User: The target is an HMA domain-containing protein: MRKLVVIMTFLGLSLSGFAQDKNAKASIEVDGVCMMCKFRIEKAAVKSKGVKSANWNMETHILDLIFDERKTDLTTIKTNIAAVGHDTKDIKATIEAYESVDDCCRYRDEQIVKDHQNGKKKGGH
The starting minibinder is: DEEYDDEEQELIVGEHMARFLERFEQSDEYKAIQQSKNSRKQKRQLREMKRYVERYRRRRRALQ

Structure prediction before any mutation:
């Protein structure tokens, strides 16, 4: 015997709000090694209209952002950062932009990244 | 509800860069750049940073 059972598994779906946050917060990974990198990354981020705060941590390589979602988005901010030679996870700098970064701060070179991590410890006797 | 304009964003950028430069001039990296013989690109970038901050400070004074 077969029962025709129409199971309507309707979980009470909460529709996501579509309000945009004027003070959206994001943390994204940005490659770099030094304070000159921090300068370029943070300047590129704050030049996007609606970016209120940008702080790139030289030790963690995390860029913390506060921005107005009605005026800009992460894709725009990442594009501006890539344009000055710094990779994010999903938007990469062109070779020309990357080569504008000083030789000592060439973060695509694994040895340079390791040297900056180890060199900082050398200074801490 | 006022929208940001280009002038307001330029003030945010200028103030951010001015604070950065003050911290950077006290850092070990700044001292190393000043003492290095092979740092031409870094010294050029530093001059550009200083020129940008000076231009911003002049503009800010003109608005007051």
């Amino acid at each position: 015997m077969r029962k025709l059972v129409v199971i309507m598994t309707f979980l009470g779906l909460s529709l996501s709000g579509f309000a945009q946050d004027k003070n959206a917060k994001a943390s994204i990974e940005v490659d770099g090694v030094c304070m000159m990198c921090k300068f370029r990354i943070e300047k590129a981020a704050v030049k996007s209209k609606g970016v209120k705060s940008a702080n790139w941590n030289m030790e963690t390589h995390i860029l913390d952002l506060i921005f107005d979602e009605r005026k800009t988005d992460l894709t725009t901010i990442k594009t501006n950062i890539a344009a000055v030679g710094h990779d994010t996870k999903d938007i990469k700098a062109t070779i020309e932009a990357y080569e504008s970064v000083d030789d000592c701060c060439r973060y695509r070179d694994e040895q340079i990244v390791k040297d900056h991590q180890n060199g900082k410890k050398k200074g801490g006797h | 509800d006022e929208e940001y304009d280009d002038e307001e964003q330029e003030l945010i950028v200028g103030e951010h860069m001015a604070r950065f430069l003050e911290r950077f001039e006290q850092s070990d990296e700044y001292k190393a750049i000043q003492q290095s013989k092979n740092s031409r690109k870094q010294k050029r970038q530093l001059r550009e940073m200083k020129r940008y901050v000076e231009r911003y400070r002049r503009r800010r004074r003109a608005l007051q």
All structures, and all verdicts on whether binding rises, falls or holds, are computed rather than measured.

The first mutant has S27T and Q45E. Binder S27 grazes target M35, while Q45 rests on target M36 and hydrogen-bonds to R40. Is it likely to gain or lose affinity?

Advisor: Likely to gain, so it becomes the current lead. T27 still grazes target M35, and binder M49 leaves target M36. E45 keeps its packing and forms a salt bridge with target R40. That charge pairing probably explains the gain, though the mutations are not separated.

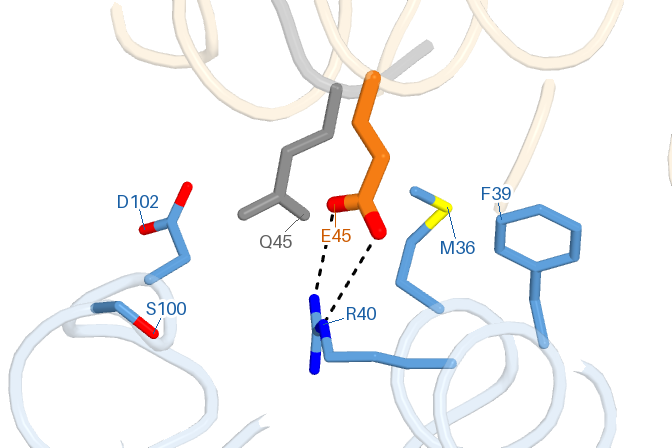
Q45E beside target M36, F39, R40, S100 and D102, with the old side chain gray, the new one orange and target residues blue. The close-ups each come from a single predicted structure, whose polar contacts are dashed; the text follows the consensus of the predictions, so the two can differ.

User: E45Q reverses that mutation, alongside K50R at a position without steady target contact. Does this make a better binder?

Advisor: No, a worse one is predicted. Q45 only hydrogen-bonds to target R40, and binder E29 and I33 lose contacts with target M36. Since R50 makes no lasting contact either, the missing charge is the likelier cause.

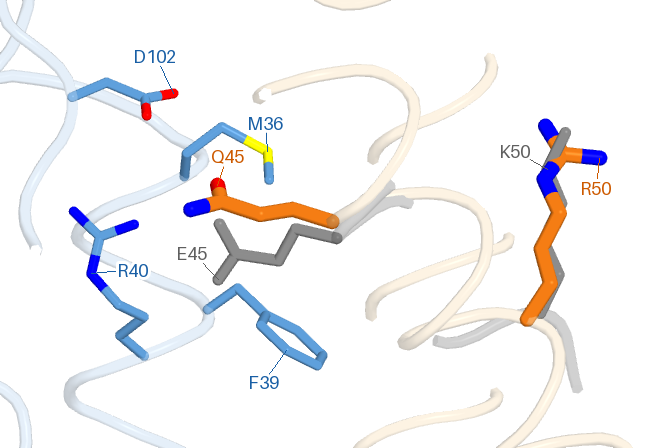
E45Q and K50R, with target M36, F39, R40 and D102.

User: I12Y enlarges a residue that brushes target V51 and K52, and E45D shortens the acid touching target M36 and R40. Weaker or stronger?

Advisor: Weaker, by prediction. Y12 lies against target K52 and S53 and hydrogen-bonds to the K52 backbone. D45 keeps the salt bridge but loses target M36. Glutamate's extra carbon may supply useful packing, although the tyrosine could also be responsible.

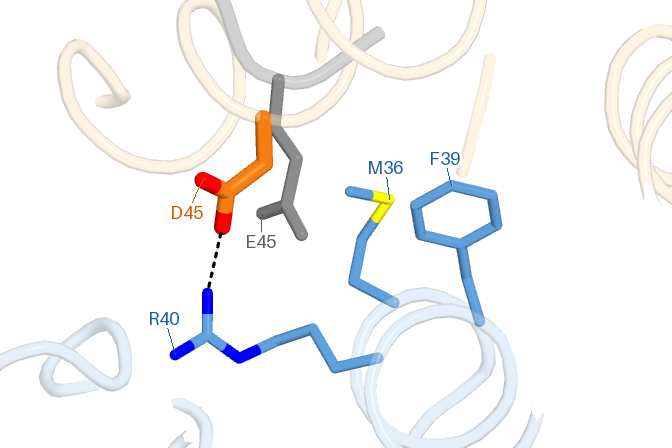
E45D, with target M36, F39 and R40.

User: Binder Q9 hydrogen-bonds to the backbone of target V46, S48, G50 and V51. What is the consequence of Q9Y together with E45Q, which neutralizes the partner of target R40?

Advisor: Greatly reduced binding is predicted. The mutant cannot be placed reliably, so its contacts are unknown. Glutamine's amide can both donate and accept hydrogen bonds, and a bulky tyrosine plausibly cannot fit the same target loop.

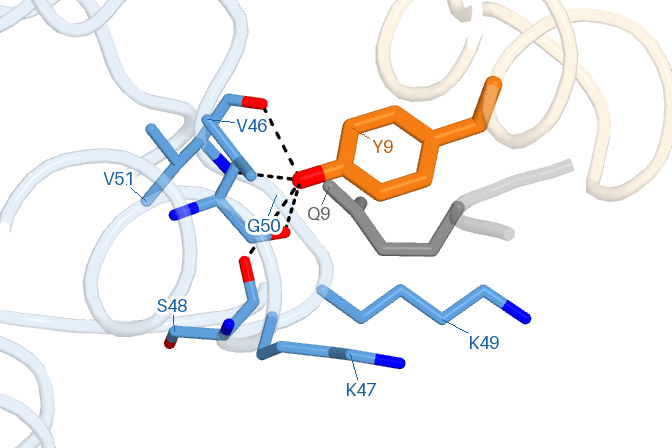
Q9Y, with target residues V46 through V51.

User: Q9V and E45Y change those same positions, and F24M replaces a ring lying on target M35 and M36. Better, worse or a tie?

Advisor: Far worse in the predictions, again without a dependable pose. Valine's side chain cannot hydrogen-bond to the target loop, which may matter, but any of the three mutations could contribute.

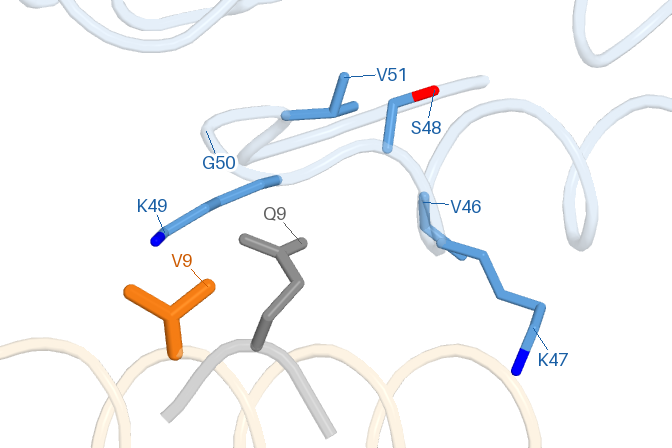
Q9V laid onto the earlier design's pose, with target residues V46 through V51.

User: R23E reverses a charge in the binder's first helix that has no steady target partner. Is binding enhanced?

Advisor: No, it is predicted to be essentially unaltered. E23 finds no partner either, which probably explains the indifference. The current lead keeps R23.

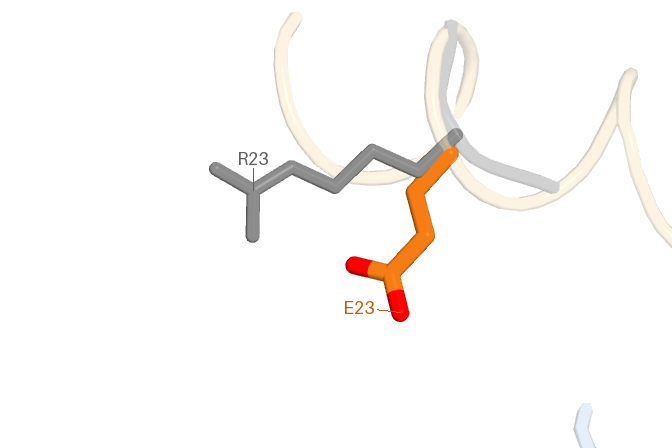
R23E, with no target residue close enough to draw.

User: Binder E2 only skims target K49. Is E2D likely to gain or lose affinity?

Advisor: Likely neither; predicted affinity holds, and E2 stays. D2 does form a salt bridge with target K49, but such a pair near a chain end may be worth little against competing water.

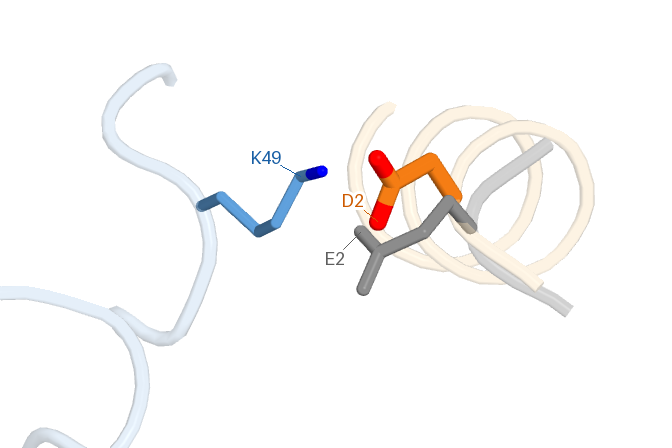
E2D, with target K49.

User: I12M changes the light contact with target V51 and K52, and E45I replaces the acid on target M36 and R40. Is this a better binder?

Advisor: No, a much worse one, as modelled. M12 just brushes target V51. I45 meets target M36 and D102 without a salt bridge, and binder E29 loses its hydrogen bond to the target M36 backbone. These polar losses may add up, though neither mutation is isolated.

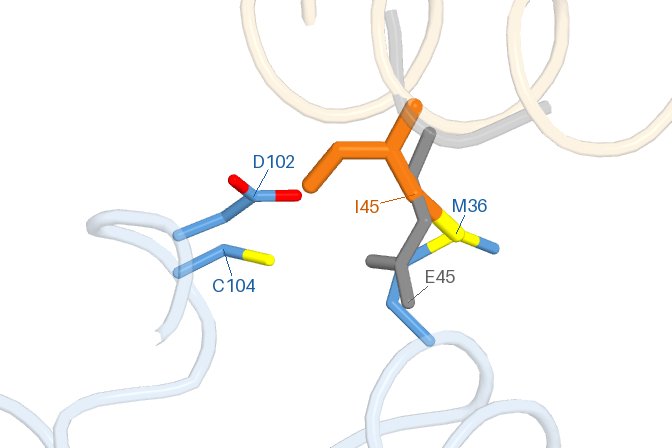
E45I with the old binder laid onto the new pose, showing target M36, D102 and C104.

User: Binder G14 sits in the first helix without lasting target contact. Weaker or stronger with G14L?

Advisor: Stronger, by prediction, and this becomes the current lead. L14 also stays off the target, but binder M49 now meets target M36, and binder Y52 meets target K43. Leucine favors a helix far more than glycine does, so it may steady the fold that presents those residues.

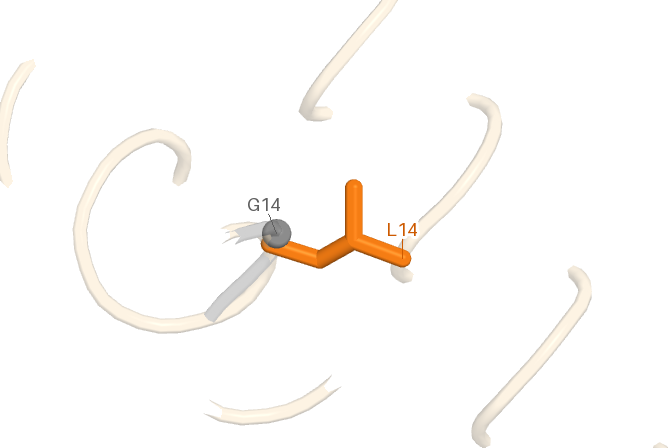
G14L, with no target residue near enough to show.

User: In this lead, E2 forms a salt bridge with target K49, and L46 grazes target M36. What do E2Q and L46E do to binding?

Advisor: They are predicted to reduce it. Neither new residue holds a target contact, and binder Q9 loses its hydrogen bond to target S48. The cause could be the lost bonds or the charge replacing a hydrophobic residue near the interface.

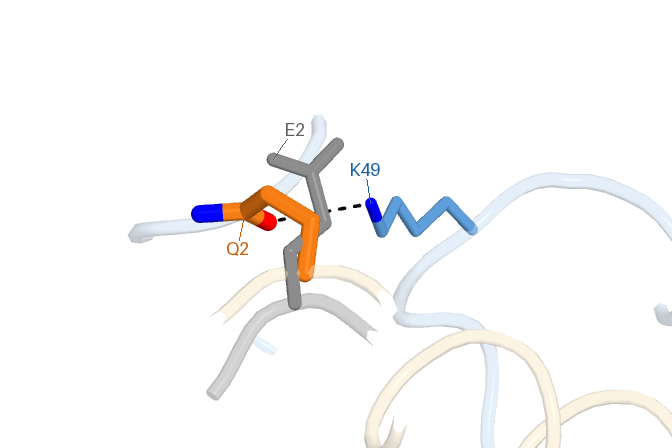
E2Q, with target K49.

User: Binder D28 has no steady contact, while E45 touches target M36 and R40 but lies near the like-charged target D102. Are D28H and E45V together better, worse or a tie?

Advisor: A computed tie, so neither is kept. H28 stays unengaged, and V45 nestles against target M36 and F39. Binder E8 gains a salt bridge to target K71 as binder D6 loses one to target K49. Hydrophobic packing and less repulsion may offset losing the target R40 bridge, which appears replaceable here.

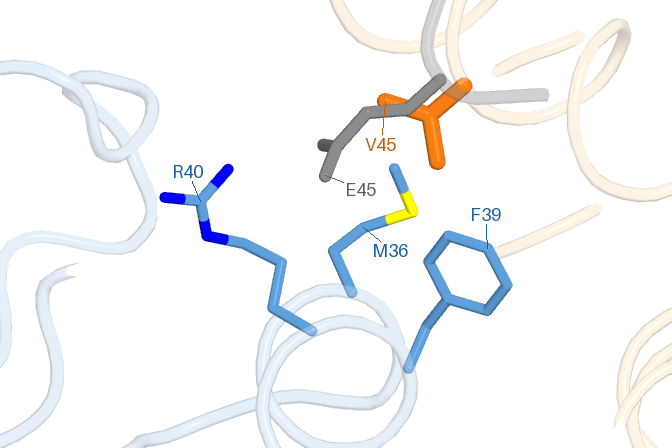
E45V, with target M36, F39 and R40.

User: Y4D changes a residue with no regular contact, and D6E lengthens an acid paired with target K49. Is binding enhanced?

Advisor: No, it is expected to stay about the same, and the current lead stands. Neither D4 nor E6 holds on to the target, suggesting that the D6 salt bridge contributes little.

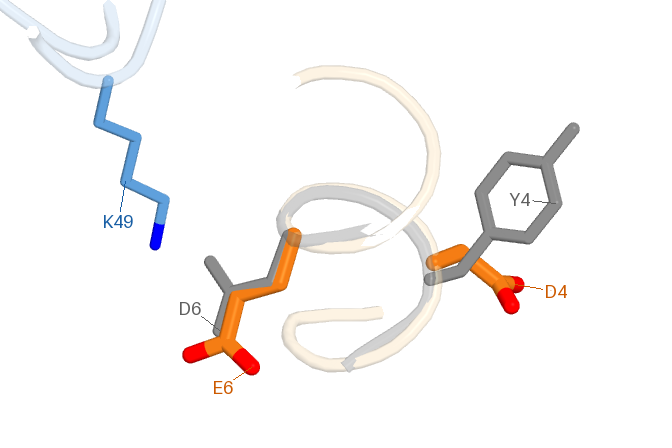
D6E and Y4D, with target K49.

User: Binder F20 lies against target M35, K38 and F39, and binder K41 against target D102. Is a mutant with F20Q and K41R likely to gain or lose affinity?

Advisor: It is predicted to lose a great deal. The pose shifts, and Q20 retains only target K38. R41 hydrogen-bonds to the target E99 backbone but sits near positive R106. Taking an aromatic ring off a hydrophobic patch is a plausible cause, though repulsion could contribute.

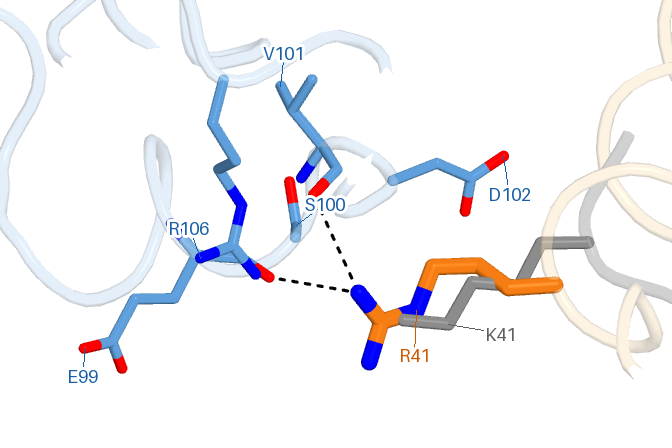
K41R, with target E99, S100, V101, D102 and R106.

User: D5S and E45Q replace acids paired with target K71 and R40, and Q9R replaces the amide bonded to the target loop. Weaker or stronger?

Advisor: Much weaker, as computed. R9 keeps backbone bonds to target V46, S48 and V51 but not G50, and Q45 rests on target M36, F39 and R40. Both salt bridges vanish, as do those from binder E2 and D6 to target K49. A more positive binder probably suits this basic surface poorly.

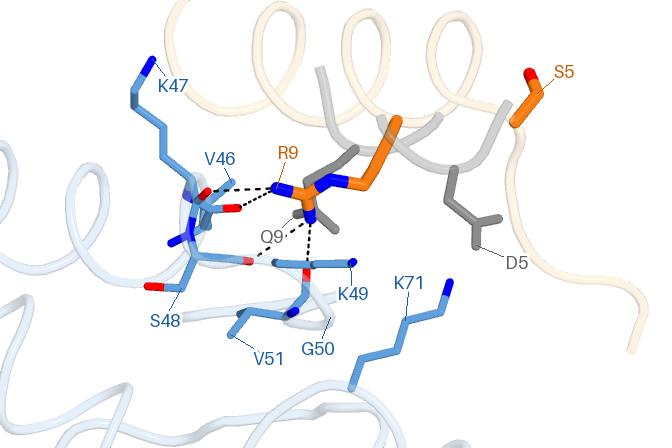
Q9R and D5S, with target V46 through V51 and K71.

User: D6E again changes a partner of target K49, now with Q9H at the position bonded to the loop backbone. Better, worse or a tie?

Advisor: Better by prediction, and both enter the current lead. E6 has no steady contact. H9 hydrogen-bonds to the backbone of target V46, S48 and V51 and leans on K47, while binder Q42 gains a bond to target H125. D6E was in a tied mutant earlier, so the compact, hydrogen-bonding histidine is the likelier contributor.

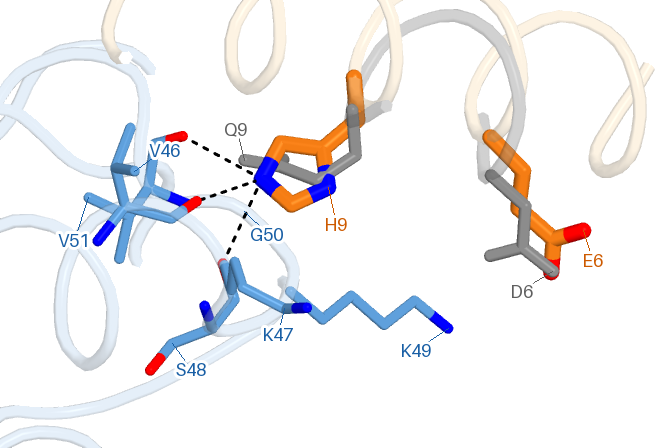
Q9H and D6E, with target residues V46 through V51.

User: A18K, R19N and A32R all change residues without steady target contacts. Is binding enhanced?

Advisor: Yes, enhanced binding is predicted, and all three join the current lead. K18 and N19 remain unengaged, R32 merely brushes target K121 and H125, and binder Q42 loses its bond to target H125. The contacts do not explain this gain.

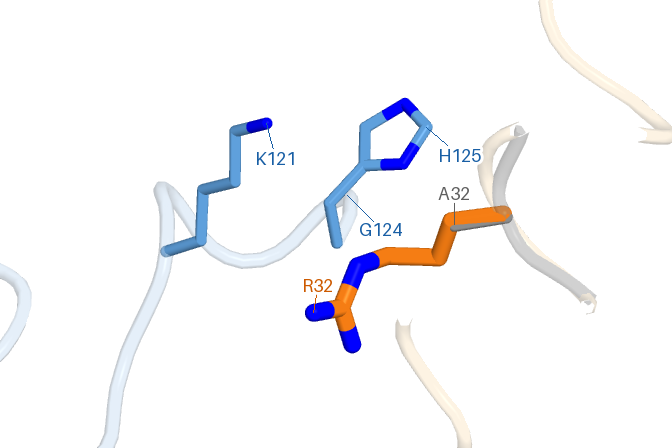
A32R, with target K121, G124 and H125.

User: Binder V13 sits on target V46 and K47, while Y52 touches target K43 and hydrogen-bonds to K47. Are V13Y and Y52E likely to gain or lose affinity?

Advisor: A loss is expected. Y13 adds contact with target K43, but E52 disengages, binder E48 stops packing against that lysine, and binder H9 trades its backbone bond to target V51 for one to K47. Crowding at 13 or the missing ring at 52 could be responsible.

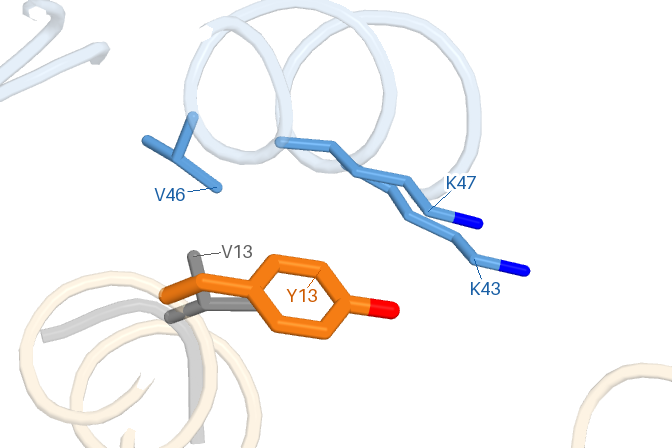
V13Y, with target K43, V46 and K47.

User: Binder D5 pairs with target K71, F24 covers target M35 and M36, and E29 hydrogen-bonds to their backbone. Do D5V, F24M and E29M make a better binder?

Advisor: No, a far worse one is predicted. V5 hardly reaches target K71, M24 keeps only target M35, and M29 touches both target methionines without hydrogen bonds. Flexible hydrophobic chains seem poor substitutes for the ring and acid, though each mutation's share is unknown.

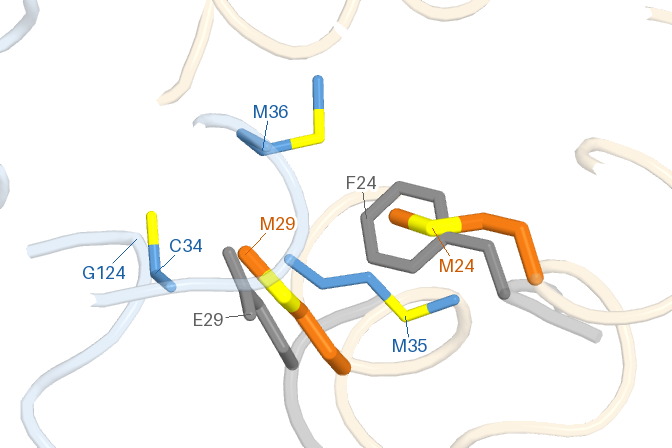
E29M and F24M, with target C34, M35, M36 and G124.

User: Which design is best overall, and what does this target want?

Advisor: The best carries D6E, Q9H, G14L, A18K, R19N, S27T, A32R and Q45E. It is predicted to bind far better than the start, with a confidently modelled interface.
Its sequence is: DEEYDEEEHELIVLEHMKNFLERFEQTDEYKRIQQSKNSRKQKRELREMKRYVERYRRRRRALQ

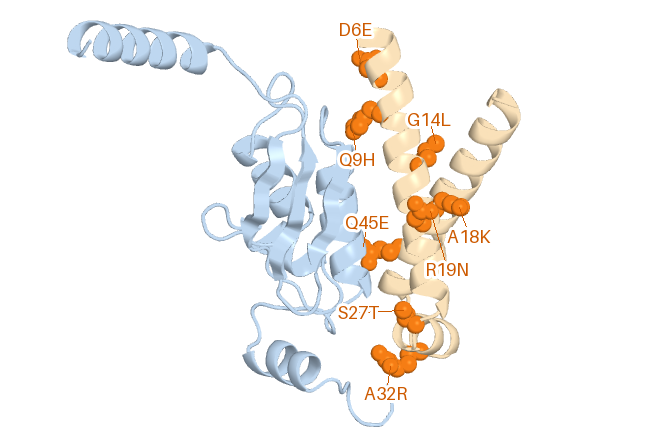
The final complex, with the target pale blue, the binder pale orange and side chains that differ from the start as orange spheres.

The predictions favor hydrophobic cover for target M35, M36 and F39, supplied by binder M17, F20, F24, I33 and M49. They also favor side chains that bond to exposed target backbone: histidine or glutamine at binder position 9, and glutamate at 29. Binder D5, E45 and E48 complement target K71, R40 and K43, although valine appears tolerable at 45. The preferred binder also keeps a small hydrophobic residue at 13, tyrosine at 52 and a helix-forming leucine at 14.

They disfavor mutants with tyrosine, valine or arginine at 9, without the rings at 20 or 24, or stripped of several interface acids. These warnings come from combined mutations, and only G14L shows a predicted gain on its own.